Shaping a nanobody against a Pseudomonas DUF922 protein

A methionine, with its flexible, sulfur-containing side chain, sits among leucines and charged residues on a largely helical face of the target, a DUF922 domain-containing protein from Pseudomonas. Every structure and outcome here comes from computational prediction, with nothing measured in an assay.

Target: MRGIWLLLALTPLALAAEPVSSTVREQHYLVYGRTIEEIRRSIGERSPVRNAHSAFGGATETHYSASYRLVPVAETQCLLKDAAVKAESVVTLPQLAPGTLPPAVSAEWRRYYLALRAHEYQHVESARASARVAQQWLAGLQLSGPCHAARPRVRAAIEARIRMLDERDRLLDSMTDHGRSQGAELDLRIR

Starting nanobody: QVQLQESGGGLVQAGGSLRLSCAASGTDFSKYADGWYRQAPGKQREWVAGIIDEDYIMYADFVKGRFTISRDNAKNTVFLQMNSLKPEDTAVYYCNRVRYGKPARDSPWGKGTQVTVSS

Predicted complex (target, then binder):
């Protein structure tokens, strides 16, 4: 006699909708100049944010992490509980050293800084949204078999999910040219 | 070689709606994002909206709740639904498909589609 096993999947408790942990820390590096060209050059010289050929005005670096608990509910049944995903972001921005500036230069610096900061905080908001979606995904994860067999599969699934989140963060910069298409570029025509 | 063709632009009165389409062909990579951009005369091209998948959609602040980006993967087509249009939305609109590790400015651009919003 073939038994038909009807597995009733219980929806996760309301805990899967709990707020995601997201922290932000700002840090700054000093730049100098009395003209837009001098300030741009100072960013190029002093920015800690760079690749092999370019320096960038700012960056947001996000570390994602997940926590959970595996609870055996039968010999071959495991539940994942207490799912949480957090995002820890560090925003790096330039700070113009104090000094008297021509009014047009001061105004352009403020415009640029606000556009750059808005772009970097778009990464922060994206990271919060990504962590929330990842937490919901983790909380809804259906496991088969005993917990000891599920544990390495859950670990691998989380690692793959985190790589996806890192890729999304990099694509945001690719689409916006590190915020330049959102106004985060100094206007060298201003004197 | 990705090829992009924008369509759906035109003349519309303020408060009206338009739906832009972007047909993409020749994509030879699996990880990408699609974006909409616009350029008014004498201004720099600016980012409007982006989509990576159904879960990761982004908008510029100036289009707040008025525009919706979507993608039909079966037709390889990206859409921009534009509602509550304003005269300041007048521009040539471009789409771009950006792959991992290559910025949008280095990717091929289409000819764009003109959107004109009259007051």
């Amino acid at each position: 006699m073939r038994g038909i096993w009807l597995l009733l999947a219980l929806t996760p408790l309301a805990l899967a909708a709990e707020p995601v942990s997201s922290t932000v820390r700002e840090q700054h590096y000093l730049v100098y100049g009395r003209t837009i060209e001098e300030i741009r050059r100072s960013i190029g010289e002093r920015s800690p944010v760079r690749n092999a050929h370019s320096a960038f005005g700012g960056a947001t670096e996000t570390h994602y992490s997940a926590s959970y608990r595996l609870v055996p509910v039968a010999e071959t049944q495991c539940l994942l509980k207490d799912a949480a995903v957090k995002a820890e972001s560090v925003v790096t921005l330039p700070q113009l050293a104090p000094g008297t500036l021509p009014p047009a230069v001061s105004a352009e610096w403020r415009r640029y800084y606000l556009a750059l900061r808005a772009h970097e905080y778009q990464h922060v908001e994206s990271a919060r949204a990504s962590a929330r979606v990842a937490q919901q995904w983790l909380a809804g994860l259906q496991l088969s078999g005993p917990c000891h067999a599920a544990r390495p599969r859950v670990r691998a699934a989380i690692e793959a999910r985190i790589r996806m989140l890192d890729e999304r963060d990099r694509l945001l910069d690719s689409m916006t040219d590190h915020g330049r298409s959102q106004g985060a570029e100094l206007d060298l025509r201003i004197r | 070689q990705v090829q992009l063709q924008e369509s759906g632009g035109g003349l519309v009165q303020a408060g009206g709606s338009l739906r832009l389409s972007c047909a993409a062909s020749g994509t030879d990579f699996s990880k990408y994002a699609d974006g909409w951009y616009r350029q008014a005369p004498g201004k720099q091209r600016e980012w409007v909206a982006g989509i990576i998948d159904e879960d990761y959609i982004m908008y510029a602040d100036f289009v707040k709740g008025r525009f919706t980006i979507s993608r039909d993967n079966a037709k390889n087509t990206v859409f921009l639904q534009m509602n509550s249009l304003k005269p300041e939305d007048t521009a040539v609109y471009y789409c771009n498909r950006v792959r991992y590790g290559k910025p949008a400015r280095d990717s091929p651009w289409g000819k764009g589609t003109q959107v004109t919003v009259s007051s």

Numbering is sequential along each chain. Residues named here belong to the binder up to 105 and to the target from 122 onward.

In the starting model, the binder's Ala33, Tyr37, Met58 and Val98 surround that methionine, Met175. CDR2 faces Ser126 and Arg168, CDR3 runs past Arg170 and Ser174, and framework Trp47 meets Ser181. This design is the first lead, and each variant is built on and compared with the current lead.

Problem. What does Y56A+Y100F do to predicted affinity?

Solution. Nothing meaningful, so the lead stays. In CDR2, Ala56 gives up tyrosine's hydrogen bond and packing with Ser126 but still touches Arg168. In CDR3, Phe100 loses the hydrogen bond to Arg170, keeps the packing and adds Glu167. Either these hydrogen bonds matter little or the changes offset each other.

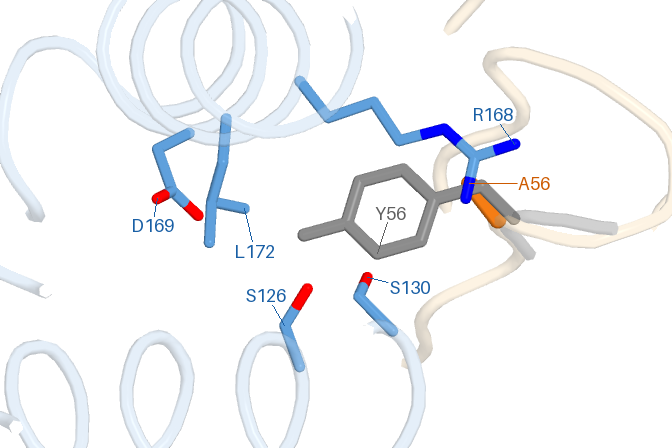
Y56A near Ser126 and Arg168, with the old side chain gray, the new one orange and target residues blue. In every panel, a dashed line is a polar contact in that particular model; only those that persist from model to model count as bonds in the text.

Problem. Is Y32H+E54D beneficial, detrimental or neutral?

Solution. Beneficial, by prediction, and it becomes the lead. Position 32 in CDR1 only grazes Leu171 before and after, and position 54 in CDR2 has no stable contact either way. Elsewhere, Tyr100 gains packing on Glu167 and Leu171, and Ala104 on Ser174, while Lys31 loses its salt bridge to Glu167. Any benefit seems indirect.

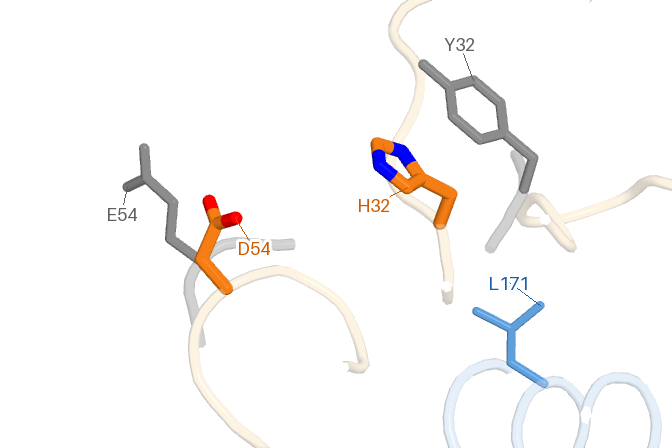
Y32H+E54D, with the target's Leu171.

Problem. How is modelled binding affected by Y56M+V98I?

Solution. Negatively. The lead's Tyr56 lies against Glu125, Ser126 and Ala129 and hydrogen-bonds to the Ser126 backbone. Methionine trades Ala129 for Gln122 and cannot make that bond. In CDR3, Ile98 keeps Leu171 but loses valine's contacts with Ser174 and Met175, and Trp47 loses its backbone bond to Ser181. The larger residue 98 may fit poorly.

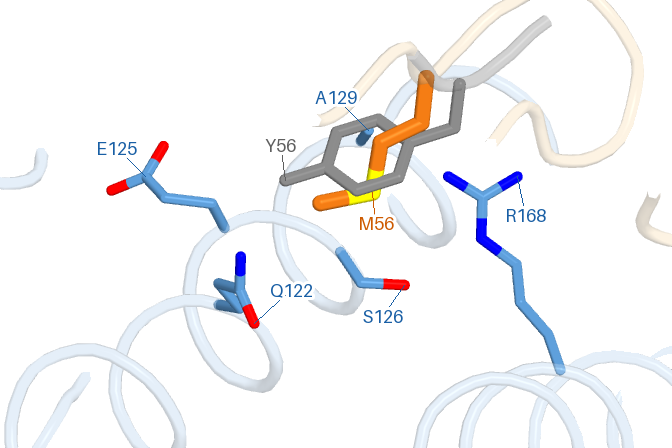
Y56M beside Gln122, Glu125, Ser126 and Ala129.

Problem. Would D34N+I52T be preferred over the current lead?

Solution. No, the lead is predicted to bind far better. Position 34 in CDR1 skims Met175 whether charged or neutral. In CDR2, Ile52 packs on Arg168 and Met175, whereas the smaller threonine only brushes Met175. Arg168 switches its salt bridge from Asp55 to Asp54. Either substitution could be responsible for the drop.

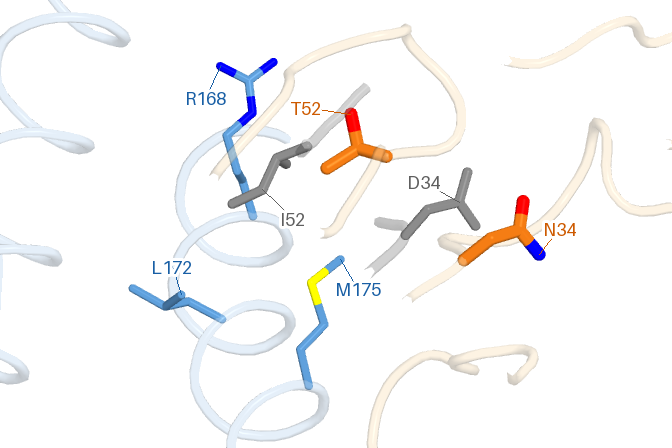
D34N+I52T, with Arg168, Leu172 and Met175.

Problem. With Y56R+G101T, would predicted binding get stronger?

Solution. No, it would weaken. Arg56 hydrogen-bonds to Ser126 but leaves Glu125 and Ala129 and brings its positive charge close to Arg168, a plausible source of repulsion. In CDR3, Thr101 loses glycine's faint touch on Glu167, and Tyr100 leaves Leu171.

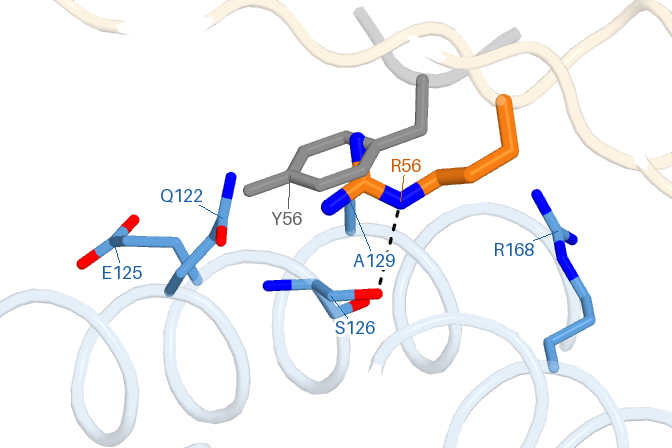
Y56R near Ser126 and Arg168.

Problem. What does G35S+K102D do to computed affinity?

Solution. It lowers it sharply. In CDR1, Ser35 packs on Met175, which glycine hardly reached. Position 102 in CDR3 reverses charge with no steady contact before or after, and Ala104 stops packing on Ser174. Crowding or altered loop shape is possible, but the contacts leave the size of the loss unexplained.

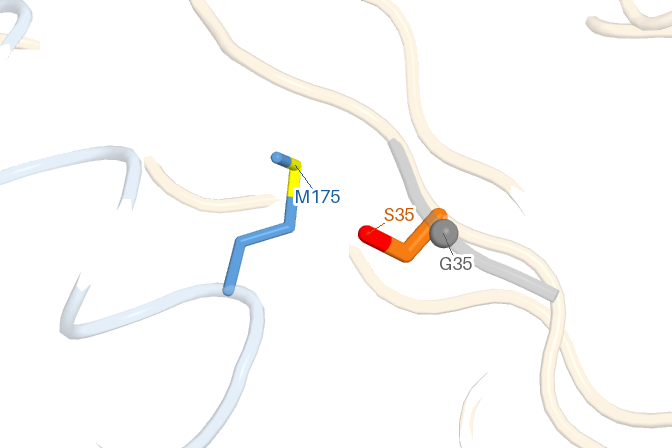
G35S beside Met175.

Problem. Which label fits I52L+Y56L: beneficial, detrimental or neutral?

Solution. Strongly detrimental in the prediction. Leu52 keeps isoleucine's partners, Arg168 and Met175. Leu56 touches Ser126 and Arg168 but gives up Glu125, Ala129 and the hydrogen bond. Ala33 also leaves Leu171, and the Asp55 salt bridge to Arg168 breaks, suggesting that hydrophobicity alone cannot preserve the fit.

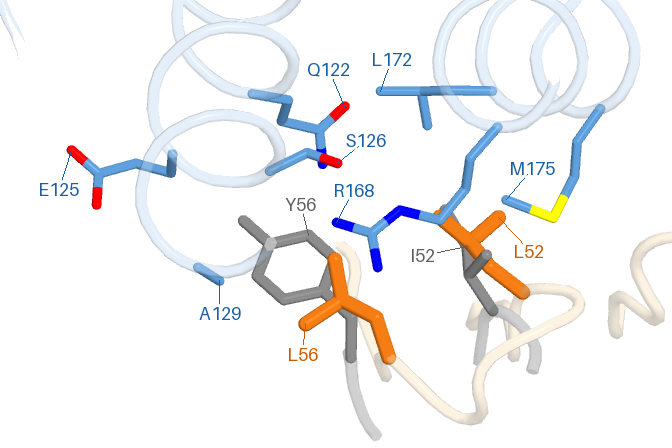
I52L+Y56L near Ser126, Arg168 and Met175.

Problem. How does I52D+D55W affect predicted binding?

Solution. Very negatively. Asp52 swaps packing on Arg168 and Met175 for a salt bridge to Arg168. Trp55, also in CDR2, forfeits its predecessor's bridge and finds no lasting contact. Asp54 pairs with Arg168 too, so that charge is well served; the cost may lie in placing a carboxylate near the hydrophobic patch.

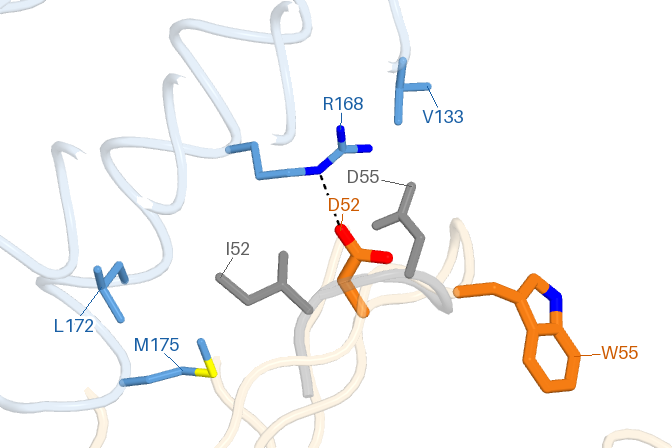
I52D+D55W, with Arg168, Leu172 and Met175.

Problem. Would G50K+Y56N be favored over the current lead?

Solution. No, its predicted binding is far worse. Gly50 in CDR2 lay just within reach of Met175, and Tyr56 rested on the Ser126 helix. The variant has no reliable modelled pose, so its contacts are unknown. A long, charged lysine may not fit where glycine sat.

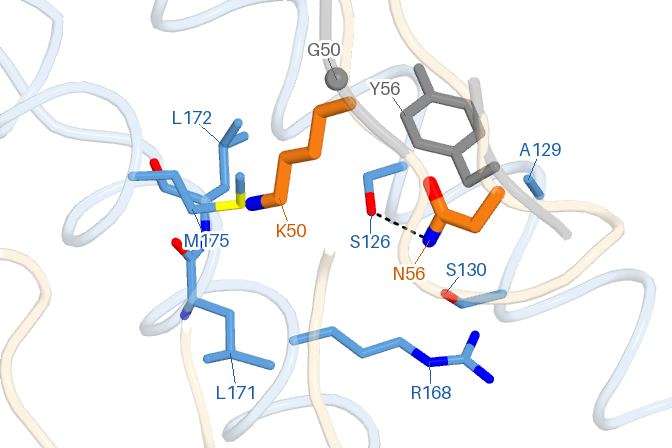
G50K+Y56N, with Ser126, Arg168 and Met175.

Problem. If the binder carried G50S+Y56F, would modelled binding strengthen?

Solution. No, it would weaken greatly. Ser50, like glycine, only grazes Met175. Phe56 retains the ring's packing and adds Arg168 but lacks the hydroxyl that bonded to Ser126. Since even Ala56 was tolerated in an earlier pairing, suspicion falls on replacing Gly50, though nothing isolates it.

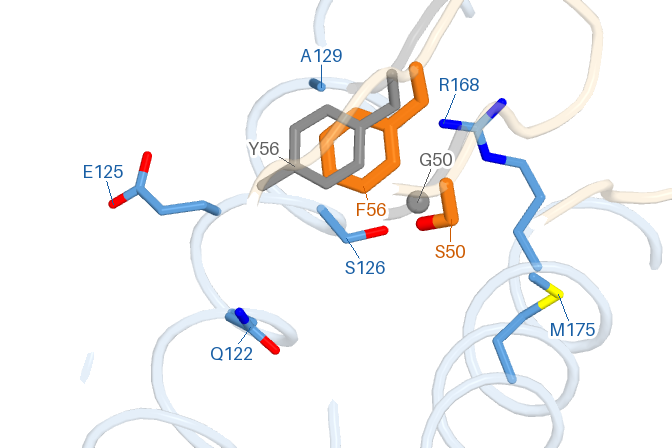
G50S+Y56F near Ser126, Ala129, Arg168 and Met175.

Problem. What does D55G+Y100A do to expected affinity?

Solution. It raises it, giving a new lead. Gly55 drops the salt bridge to Arg168, and Asp54 takes it over. Ala100 packs on Arg170 instead of tyrosine's Glu167 and Leu171, while Ala33 and Trp47 gain contact with Met175. Smaller side chains may let the binder settle around the methionine.

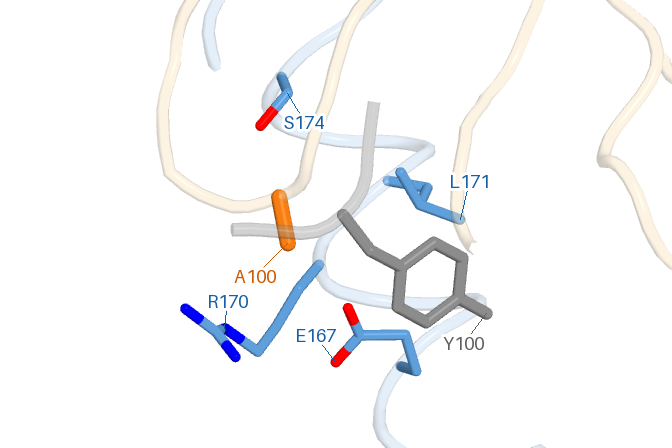
Y100A near Glu167, Arg170 and Leu171, with the old binder laid onto the new pose.

Problem. Would you label D34W+G35P beneficial, detrimental or neutral?

Solution. Highly detrimental, as computed. Trp34 loses aspartate's slight touch on Met175, while Pro35 packs there more than glycine did. Ala33 leaves Leu171, Ala100 leaves Arg170, and Asp53 approaches the like-charged Glu167. Rigid proline beside bulky tryptophan may distort the end of CDR1.

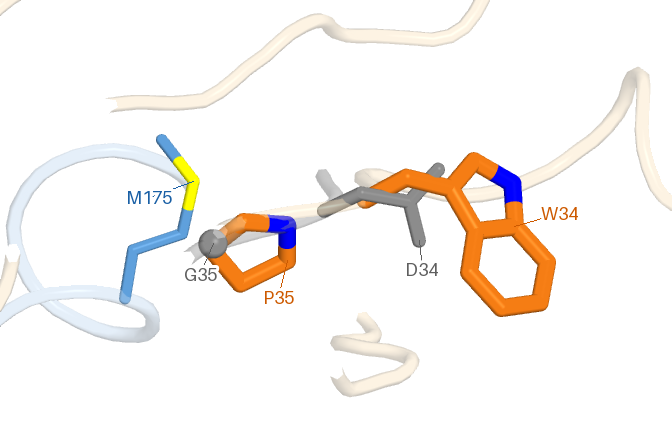
D34W+G35P beside Met175.

Problem. How is predicted binding affected by I52T+M58F?

Solution. Positively, and this variant becomes the lead. Thr52 keeps Leu171 but releases Arg168. In CDR2, Met58 touched only Leu172, whereas phenylalanine spans Ser126, Arg168, Leu172 and Met175. Trp47 moves from Met175 to Leu172. The broad ring plausibly covers this patch better, though the two substitutions share the credit. I52T fared badly alongside D34N, so context seems to matter.

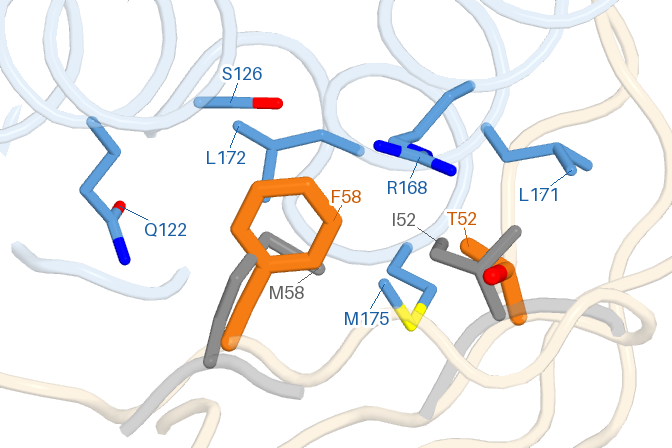
I52T+M58F among Ser126, Arg168, Leu171, Leu172 and Met175.

Problem. Would Y56K+V98W be preferred to the current lead?

Solution. No, the prediction strongly favors the lead. Tyr56 packed on Ser126 and Arg168, and Val98 on Ser174 and Met175, but the variant yields no trustworthy pose. Lysine could repel Arg168, and tryptophan could overfill valine's space.

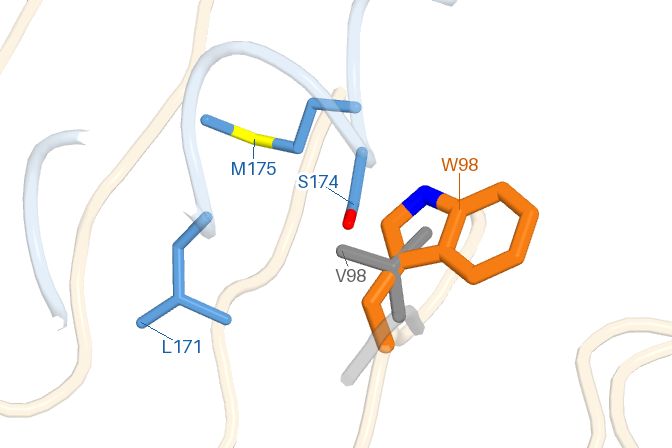
V98W near Leu171, Ser174 and Met175, with the variant laid onto the earlier design's pose.

Problem. With R99K+G101T, would computed binding get stronger?

Solution. No, it would stay about the same, as does the lead. In CDR3, Lys99 keeps arginine's backbone hydrogen bond to Ser174. Thr101 loses glycine's, but Ala100 supplies one and Pro103 adds packing. Because these bonds use the binder's main chain, neighbors can apparently stand in for each other.

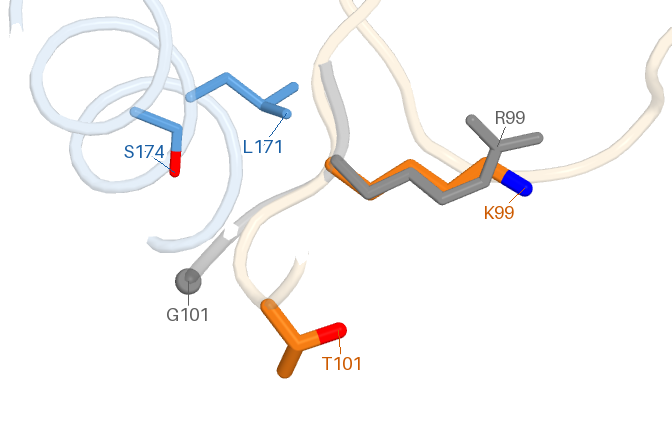
R99K+G101T, with Leu171 and Ser174.

Problem. What does Y56F+F58R do to modelled affinity?

Solution. It lowers it greatly. Phe56 keeps tyrosine's contacts with Ser126 and Arg168, but Arg58 retains only Leu172, abandoning Ser126, Arg168 and Met175. Trp47 leaves Leu172, and Tyr59 loses its backbone bond to Gln122. Replacing the ring with a charge on this hydrophobic patch is the likelier cause.

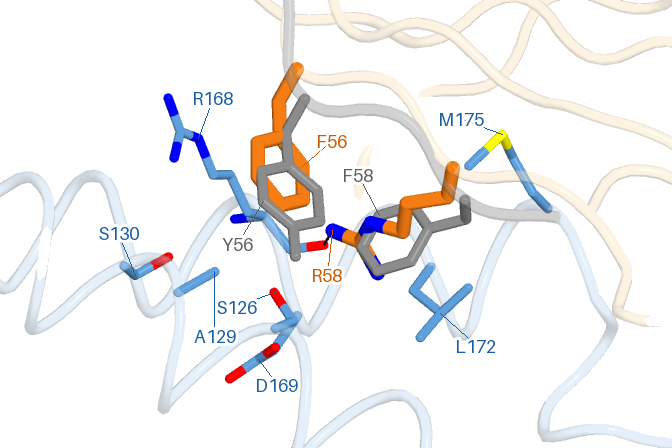
Y56F+F58R near Ser126, Arg168, Leu172 and Met175.

Problem. Is D54E+A100Y predicted to be beneficial, detrimental or neutral?

Solution. Detrimental, by a wide margin. Glu54 still packs on Met164 but loses aspartate's salt bridge to Arg168. Tyr100 keeps Arg170 and adds Leu171 and a hydrogen bond to Glu167, while Tyr56 leaves Ser126. The added contacts apparently cannot make up for the lost bridge, or the ring itself shifts the binder.

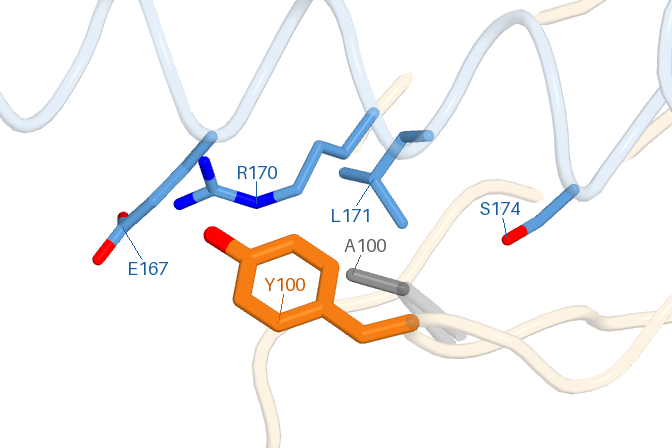
A100Y near Glu167, Arg170 and Leu171.

The best design carries Y32H+I52T+E54D+D55G+M58F+Y100A. Its interface is confidently modelled, and it is predicted to bind far better than the start.

Final nanobody: QVQLQESGGGLVQAGGSLRLSCAASGTDFSKHADGWYRQAPGKQREWVAGITDDGYIFYADFVKGRFTISRDNAKNTVFLQMNSLKPEDTAVYYCNRVRAGKPARDSPWGKGTQVTVSS

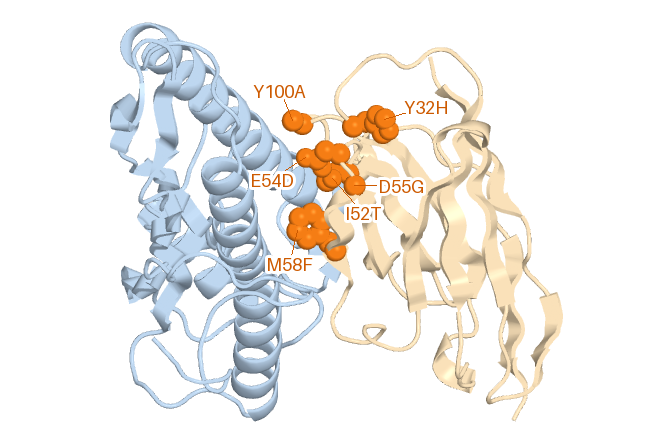
The final complex, with the target pale blue, the binder pale orange and side chains that differ from the start as orange spheres.

The predictions favor close, uncharged packing over the target's Leu171, Leu172 and Met175, using the binder's small Ala33, Thr52 and Val98 and aromatic Tyr37, Trp47 and Phe58. Around this patch, they favor Asp54 pairing with Arg168, Tyr56 against Ser126, a small residue 100 beside Arg170, and Gly55. The final model also holds Ser174 and Ser181 through backbone hydrogen bonds and pairs Arg105 with Asp177.

The predictions disfavor variants that replace Gly35 or Gly50, enlarge Val98, put a positive charge at 56 or 58, or put an acid at 52. Because substitutions came in pairs, each of these preferences is an inference.